# Side-chain replacements in a minibinder against an Arcanobacterium CT398-like protein

The target is the CT398-like coiled coil hairpin domain-containing protein from Arcanobacterium: MAQAPREHQLQLLEVARLDAQLAKIRSQMRNHHLRAEISAVEAKLLELNNDAQRKRSELSKTEDDAAVAQERLASLEEKVRAKDERLNAGVGMDSRELLALQAEIETGRAQISELEDTQFDLLETSELLEKQLAHIDSDINECAKNKADLESELAQDLAELESESTRISEQRLEIFTPLASALQEAYERARTSGGIAVIALHHNGESTGGVALSPIEVAAVKAHDPDDIYISEDYDCVVVLLDA

The starting design is a minibinder of 94 residues: GREMSDEDRARAEALYQQIKQILSIYGRLDYLAQETVDQAEFARLMARMERLLAQLERLIGEFAEVAKDDDFKRRLDRVQSNLAVFRERFRELL

The two are predicted to dock like this:
Amino acid sequence: MAQAPREHQLQLLEVARLDAQLAKIRSQMRNHHLRAEISAVEAKLLELNNDAQRKRSELSKTEDDAAVAQERLASLEEKVRAKDERLNAGVGMDSRELLALQAEIETGRAQISELEDTQFDLLETSELLEKQLAHIDSDINECAKNKADLESELAQDLAELESESTRISEQRLEIFTPLASALQEAYERARTSGGIAVIALHHNGESTGGVALSPIEVAAVKAHDPDDIYISEDYDCVVVLLDA
Amino acid sequence: GREMSDEDRARAEALYQQIKQILSIYGRLDYLAQETVDQAEFARLMARMERLLAQLERLIGEFAEVAKDDDFKRRLDRVQSNLAVFRERFRELL
Repeated sequence: MAQAPREHQLQLLEVARLDAQLAKIRSQMRNHHLRAEISAVEAKLLELNNDAQRKRSELSKTEDDAAVAQERLASLEEKVRAKDERLNAGVGMDSRELLALQAEIETGRAQISELEDTQFDLLETSELLEKQLAHIDSDINECAKNKADLESELAQDLAELESESTRISEQRLEIFTPLASALQEAYERARTSGGIAVIALHHNGESTGGVALSPIEVAAVKAHDPDDIYISEDYDCVVVLLDA
Repeated sequence: GREMSDEDRARAEALYQQIKQILSIYGRLDYLAQETVDQAEFARLMARMERLLAQLERLIGEFAEVAKDDDFKRRLDRVQSNLAVFRERFRELL
């Protein structure tokens, strides 16, 4: 039967307490409440950036359409101007030719008016999109500042948790390293297997961790040599009998 | 009752070994979940652990139906206690 001084076995309970504190700190770092807030701000930033990108694409298309309309308008204005000059000269044309030219000019002017209306609408749309983009950019800057502030607060809190974790790890090392090697091996085997790492048993039969030892094991623990390491059959971990 | 057929004993023993194996796997996942600070890794481990808890509950229920003698009833109490511990620790990890 593996042995360890009873004093070492009692100190294993302190190691377990420190390991529980370290696990709690890791949980606090992992599940820090600011992480959800930062994630929400990131989601808002993504939404704003997507909105901005959509509006930039609309603006680019609107500007392209306006450039095409302006080019078509200039071309059509030149054609109507040339026909108007030909009509005003009037020399050598019969009444059928003059009426046809007049109809062509009327059609051209209607097309010019339609293009001018289209161009005005495109310019209004462009101005609206530019104002909306400026507003979205302002919202992006505000959210980015909020995110940076939250990230700075989180970093500070995590640094404090890390410092406390380091302090506790150093305490654990000082207590654990001198313990009998058989005791270290039994504790670490149980702990790294995800089981109960150690059970403290009161003389009244009550035990730690919300678990109950069988009456047979309770009796066996009470009867064993205090310097023998008792391993529970049910939980595969060290059982330490507390002082009366 | 108090007596078990040879067939019931064989089934109870097979169920017990399956339960022990899954408890062992769950324990390793629980340890890894407590050790990681990576949220994505933690979520993956918790999903696997949740599926194993459901499997354990089903298998322990089947074991209870056949575990009739004192020895198998004692083993049933052990695995029920271990499941209860793991369910509480799972709840605490959430």

The site combines a helical stretch of the target bearing R26 and R30, a helix that runs through R191 and T192 into a loop at G194, and an acidic loop around D234. From binder helix 1, Y31 lies against target R191 and T192, while E35 forms salt bridges with target R26 and R191. The following loop and helix 2 meet target R26 and R30, and helix 3 reaches target G194 and D234.

All structures and binding outcomes here are computed by a model, and none is measured.

## Y31T

Binder Y31, in helix 1, rests its ring against target R191 and T192. With threonine in its place, predicted binding is far weaker. The model cannot place this variant on the target with confidence, which suggests that a small, branched side chain cannot supply the packing surface of the ring. The starting design remains the running best.

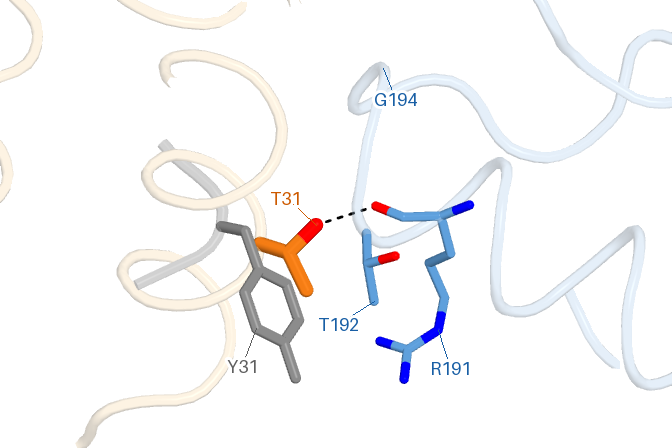
Y31T beside target R191, T192 and G194, with the old side chain in gray, the new one in orange and target residues in blue. Only one of the repeated predictions is pictured each time, with dashes for its possible hydrogen bonds; the description keeps to bonds found in a majority of the models.

## D77W

Tryptophan replaces binder D77, a helix 3 residue with no consistent target contact. The modelled interface improves, and this variant becomes the running best. W77 lies against target S214 and D234, and binder F86 gains contact with target G195. The large indole probably covers surface that aspartate cannot reach, and removing a negative charge near target D234 may also help.

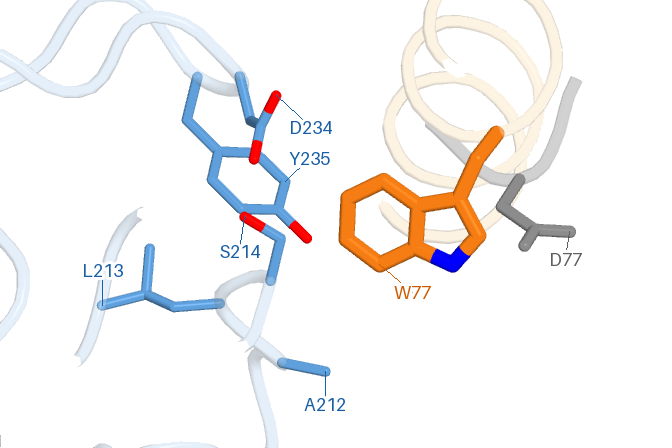
D77W with target A212, L213, S214, D234 and Y235.

## R74I

About a turn earlier in helix 3, binder R74 has no lasting contact with the target and is changed to isoleucine. Computed binding is essentially unchanged. I74 finds no partner either, so the position appears to contribute little, and the running best keeps R74.

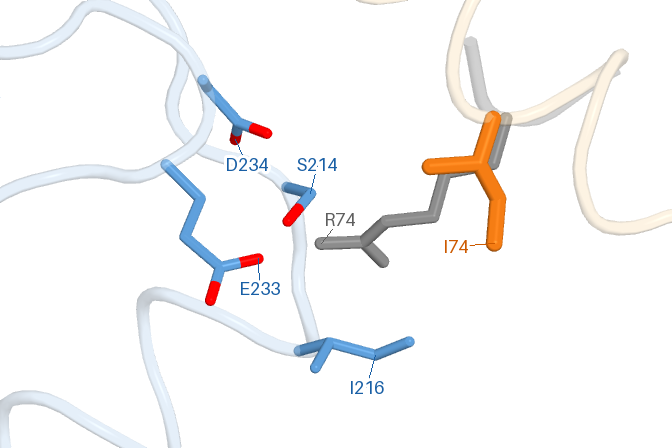
R74I with target S214, I216, E233 and D234.

## R78H

This variant puts histidine at binder R78, which forms salt bridges with target E233 and D234, hydrogen-bonds to the E233 backbone and leans on D234. The replacement is predicted to weaken binding. H78 touches and hydrogen-bonds to target D234, but the salt bridges and the link to E233 are gone. Shorter and mostly neutral, histidine is probably a poorer match for this acidic loop, and R78 stays.

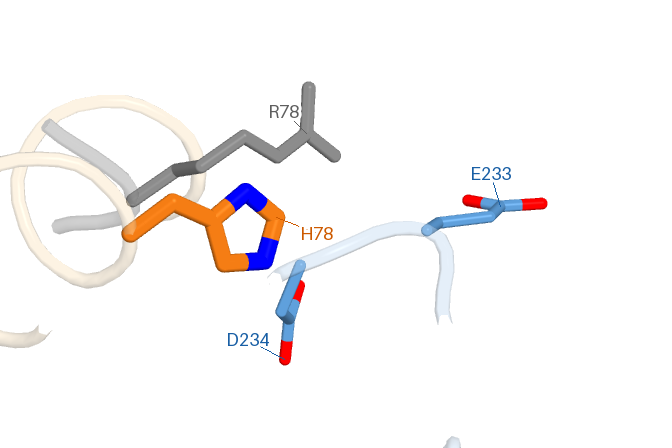
R78H beside target E233 and D234.

## L93T

Binder L93, near the end of helix 3, only grazes target R30. A threonine here comes out about level with the running best in the prediction and is not adopted. T93 has no persistent target contact, implying that the original touch matters little.

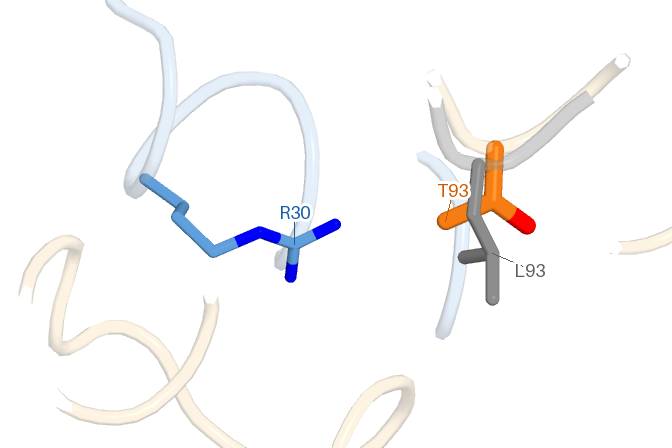
L93T near target R30.

## F86V

Valine replaces binder F86, whose ring extends from helix 3 onto target G195. Predicted binding stays about the same. V86 no longer holds a contact with the target, so this packing seems dispensable, although the running best retains F86.

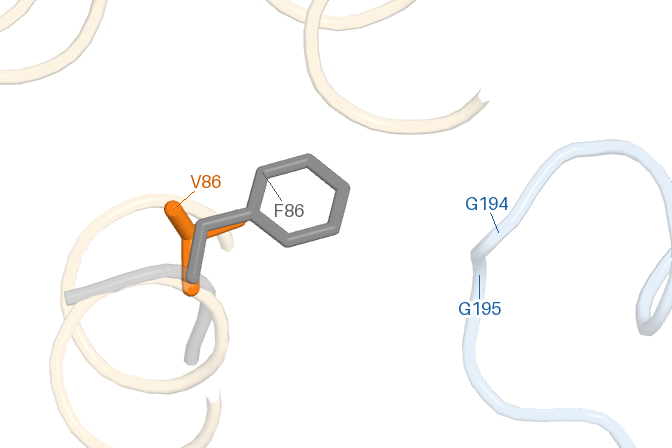
F86V with target G194 and G195.

## Q39D

In the running best, binder Q39 of helix 2 merely brushes target R30 and N31. When it becomes aspartate, computed binding goes down sharply, and Q39 is kept. D39 still brushes target R30, and so small a change in contacts does not explain the loss. Placing an acid near an arginine does not guarantee a salt bridge.

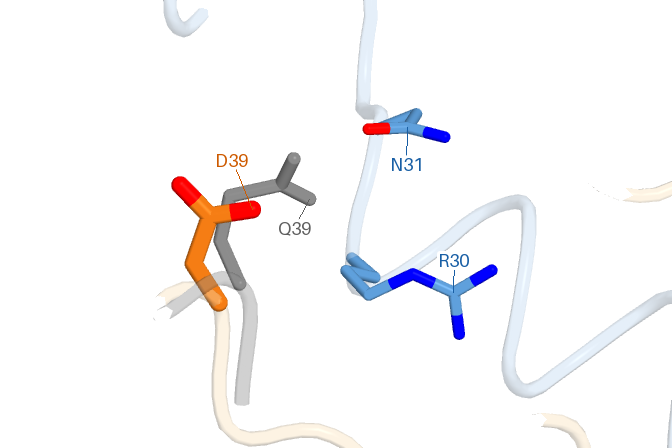
Q39D beside target R30 and N31.

## G27I

Binder G27, in helix 1, makes glancing contact with target S193 and G194 and is replaced by isoleucine. The variant comes out behind in the prediction and is set aside. I27 presses against both target residues, but binder R78 loses its hydrogen bond to the backbone of target E233. The added bulk may shift the binder enough to cost more elsewhere than it gains locally.

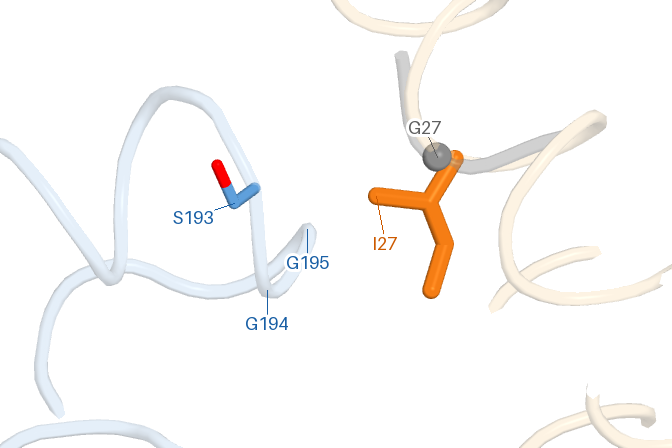
G27I with target S193, G194 and G195.

## T36Y

Tyrosine takes the place of binder T36, a loop residue that makes a backbone hydrogen bond to target R30. The modelled interface is neither clearly better nor worse, so T36 stays. Y36 settles against target R26 instead, while binder V37 loses its contact with that residue. Binder D30 gains a hydrogen bond to the backbone of target G195, and binder V85 meets target V211. These gains and losses plausibly cancel.

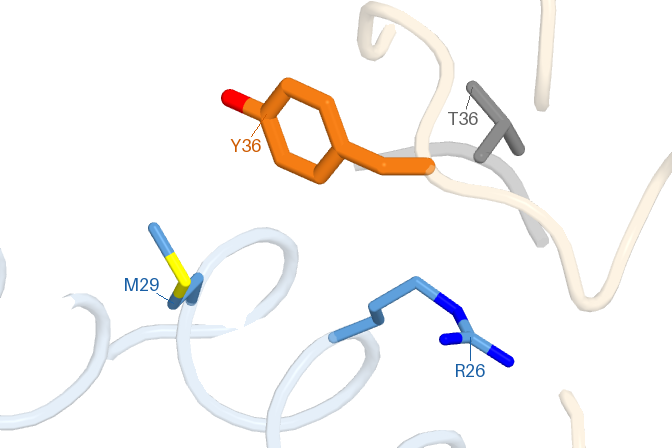
T36Y with target R26 and M29.

## Y31E

Binder Y31, lying against target R191 and T192, is now exchanged for glutamate. This is predicted to weaken binding greatly, and the running best keeps tyrosine. No reliable bound arrangement emerges, even though glutamate could in principle pair with target R191. Together with Y31T, the result suggests that this spot depends on broad aromatic packing, which a complementary charge does not replace.

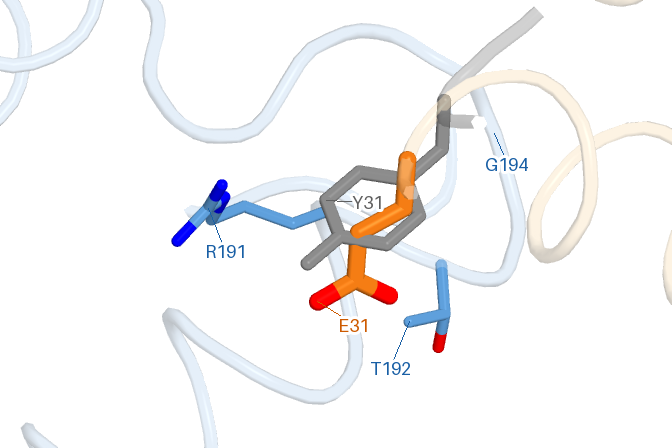
Y31E beside target R191, T192 and G194.

## D30N+V37I

This variant changes binder D30, in helix 1 and just touching target G194, to asparagine, and binder V37, in the loop against target R26 and M29, to isoleucine. Predicted binding is stronger, and both replacements enter the running best.

N30 and I37 keep the partners of the old residues, while binder Q39 now rests on target R30 and hydrogen-bonds to its backbone. The larger aliphatic side chain may seat the loop better, or a neutral amide may be easier to accommodate near the target backbone than a carboxylate. Because the replacements come together, neither can be credited alone.

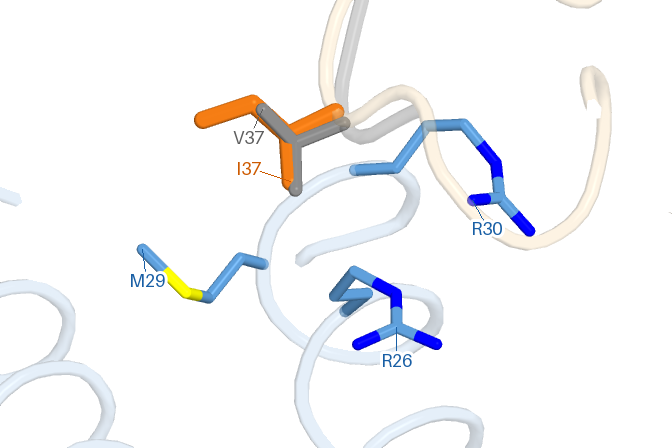
V37I with target R26, M29 and R30.

## R89Q

Binder R89, in helix 3, at this stage only skims target G194, G195 and I196. With glutamine there, computed binding goes up, making this variant the running best. Q89 itself remains in light contact with target G194 and G195, and the gains appear elsewhere. Binder N30 hydrogen-bonds to the backbone of target G194, and binder W77 extends its packing to target A212 and L213. A shorter, uncharged side chain may let the binder settle more closely over this loop.

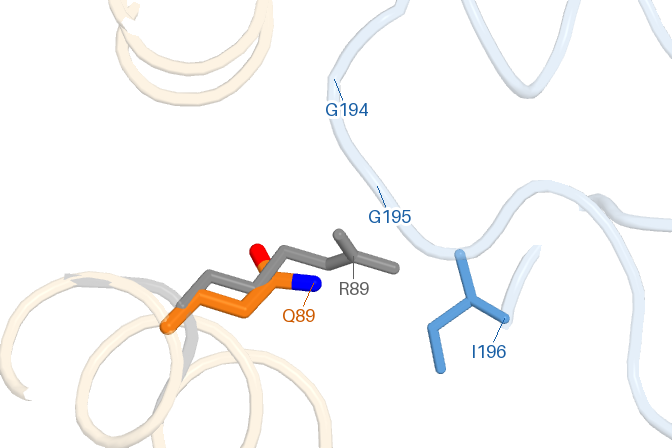
R89Q beside target G194, G195 and I196.

## Q34T

Threonine replaces binder Q34, which makes a backbone hydrogen bond from helix 1 to target R26. Predicted binding shows no clear change, and Q34 is retained. T34 makes the same bond, presumably because a main-chain interaction depends little on the side chain.

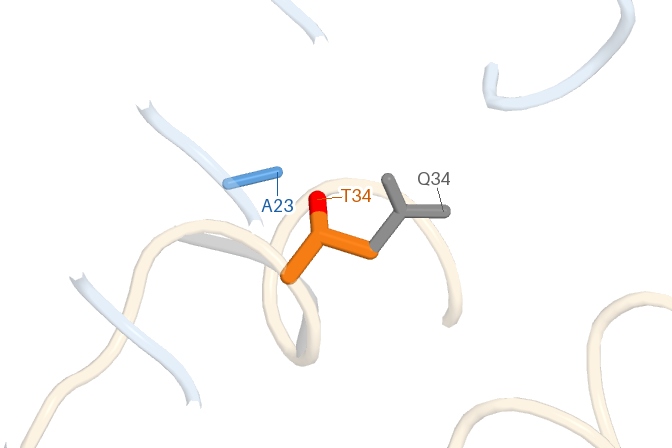
Q34T near target A23.

## I37H

Binder I37, the loop residue lying on target R26 and M29, is changed to histidine. The modelled interface deteriorates, so I37 stays. H37 touches the same residues, which points to the chemistry of the contact. A polar imidazole probably suits methionine and the hydrocarbon stem of arginine less well than an aliphatic side chain does.

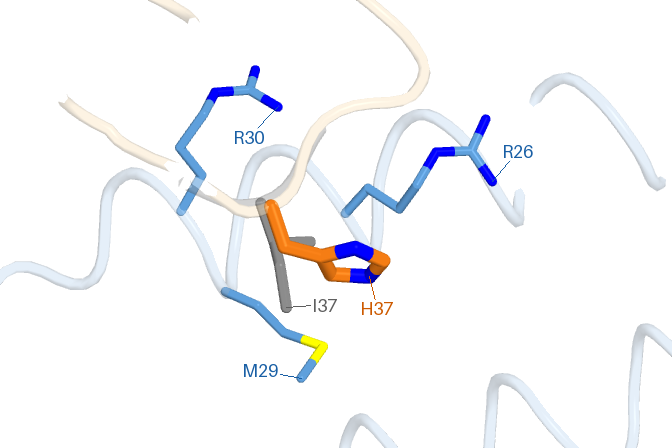
I37H with target R26, M29 and R30.

## A84G

Binder A84, in helix 3, has no regular contact with the target and becomes glycine. Computed binding holds roughly steady, and the replacement is not carried forward. G84 also stays clear of the target, consistent with a position outside the interface.

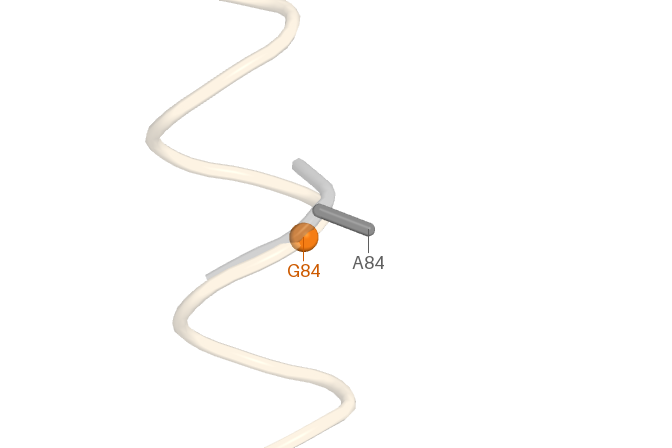
A84G, with no target residue close enough to be drawn.

## The final design

The overall best design carries D30N+V37I+D77W+R89Q: GREMSDEDRARAEALYQQIKQILSIYGRLNYLAQETIDQAEFARLMARMERLLAQLERLIGEFAEVAKDDDFKRRLWRVQSNLAVFREQFRELL

Its predicted binding is far stronger than that of the starting design, and its interface is modelled with confidence.

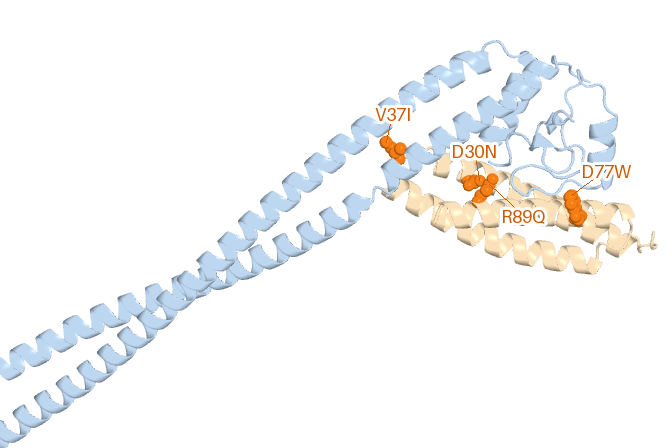
The whole final complex, with the target in pale blue, the binder in pale orange and the side chains that differ from the start as orange spheres.

## What this target wants from a binder

The predictions favor tyrosine at binder position 31, against target R191 and T192, and a long, positive arginine at binder position 78, facing target E233 and D234. They also favor tryptophan at binder position 77, spread over target A212, L213, S214 and D234, and an aliphatic residue at binder position 37, on target R26 and M29.

Around target G194 and G195, modest size and neutrality appear preferable. The binder does best in the model with G27, Q89 and N30, though N30 is introduced only together with I37.

Other modelled contacts are untested by replacement. Binder E35 pairs with target R26 and R191, binder F42 lies on target R30, and binder V85 meets target I196. Binder S81 and N82 rest against target Y235, with N82 also hydrogen-bonding to the backbone of target D234. Binder positions 34, 36, 74, 84, 86 and 93 each tolerate the replacement tried, without predicted gain.

On the binder, the predictions argue most strongly against threonine or glutamate at 31 and aspartate at 39, and also against histidine at 37 or 78 and the bulk of isoleucine at 27.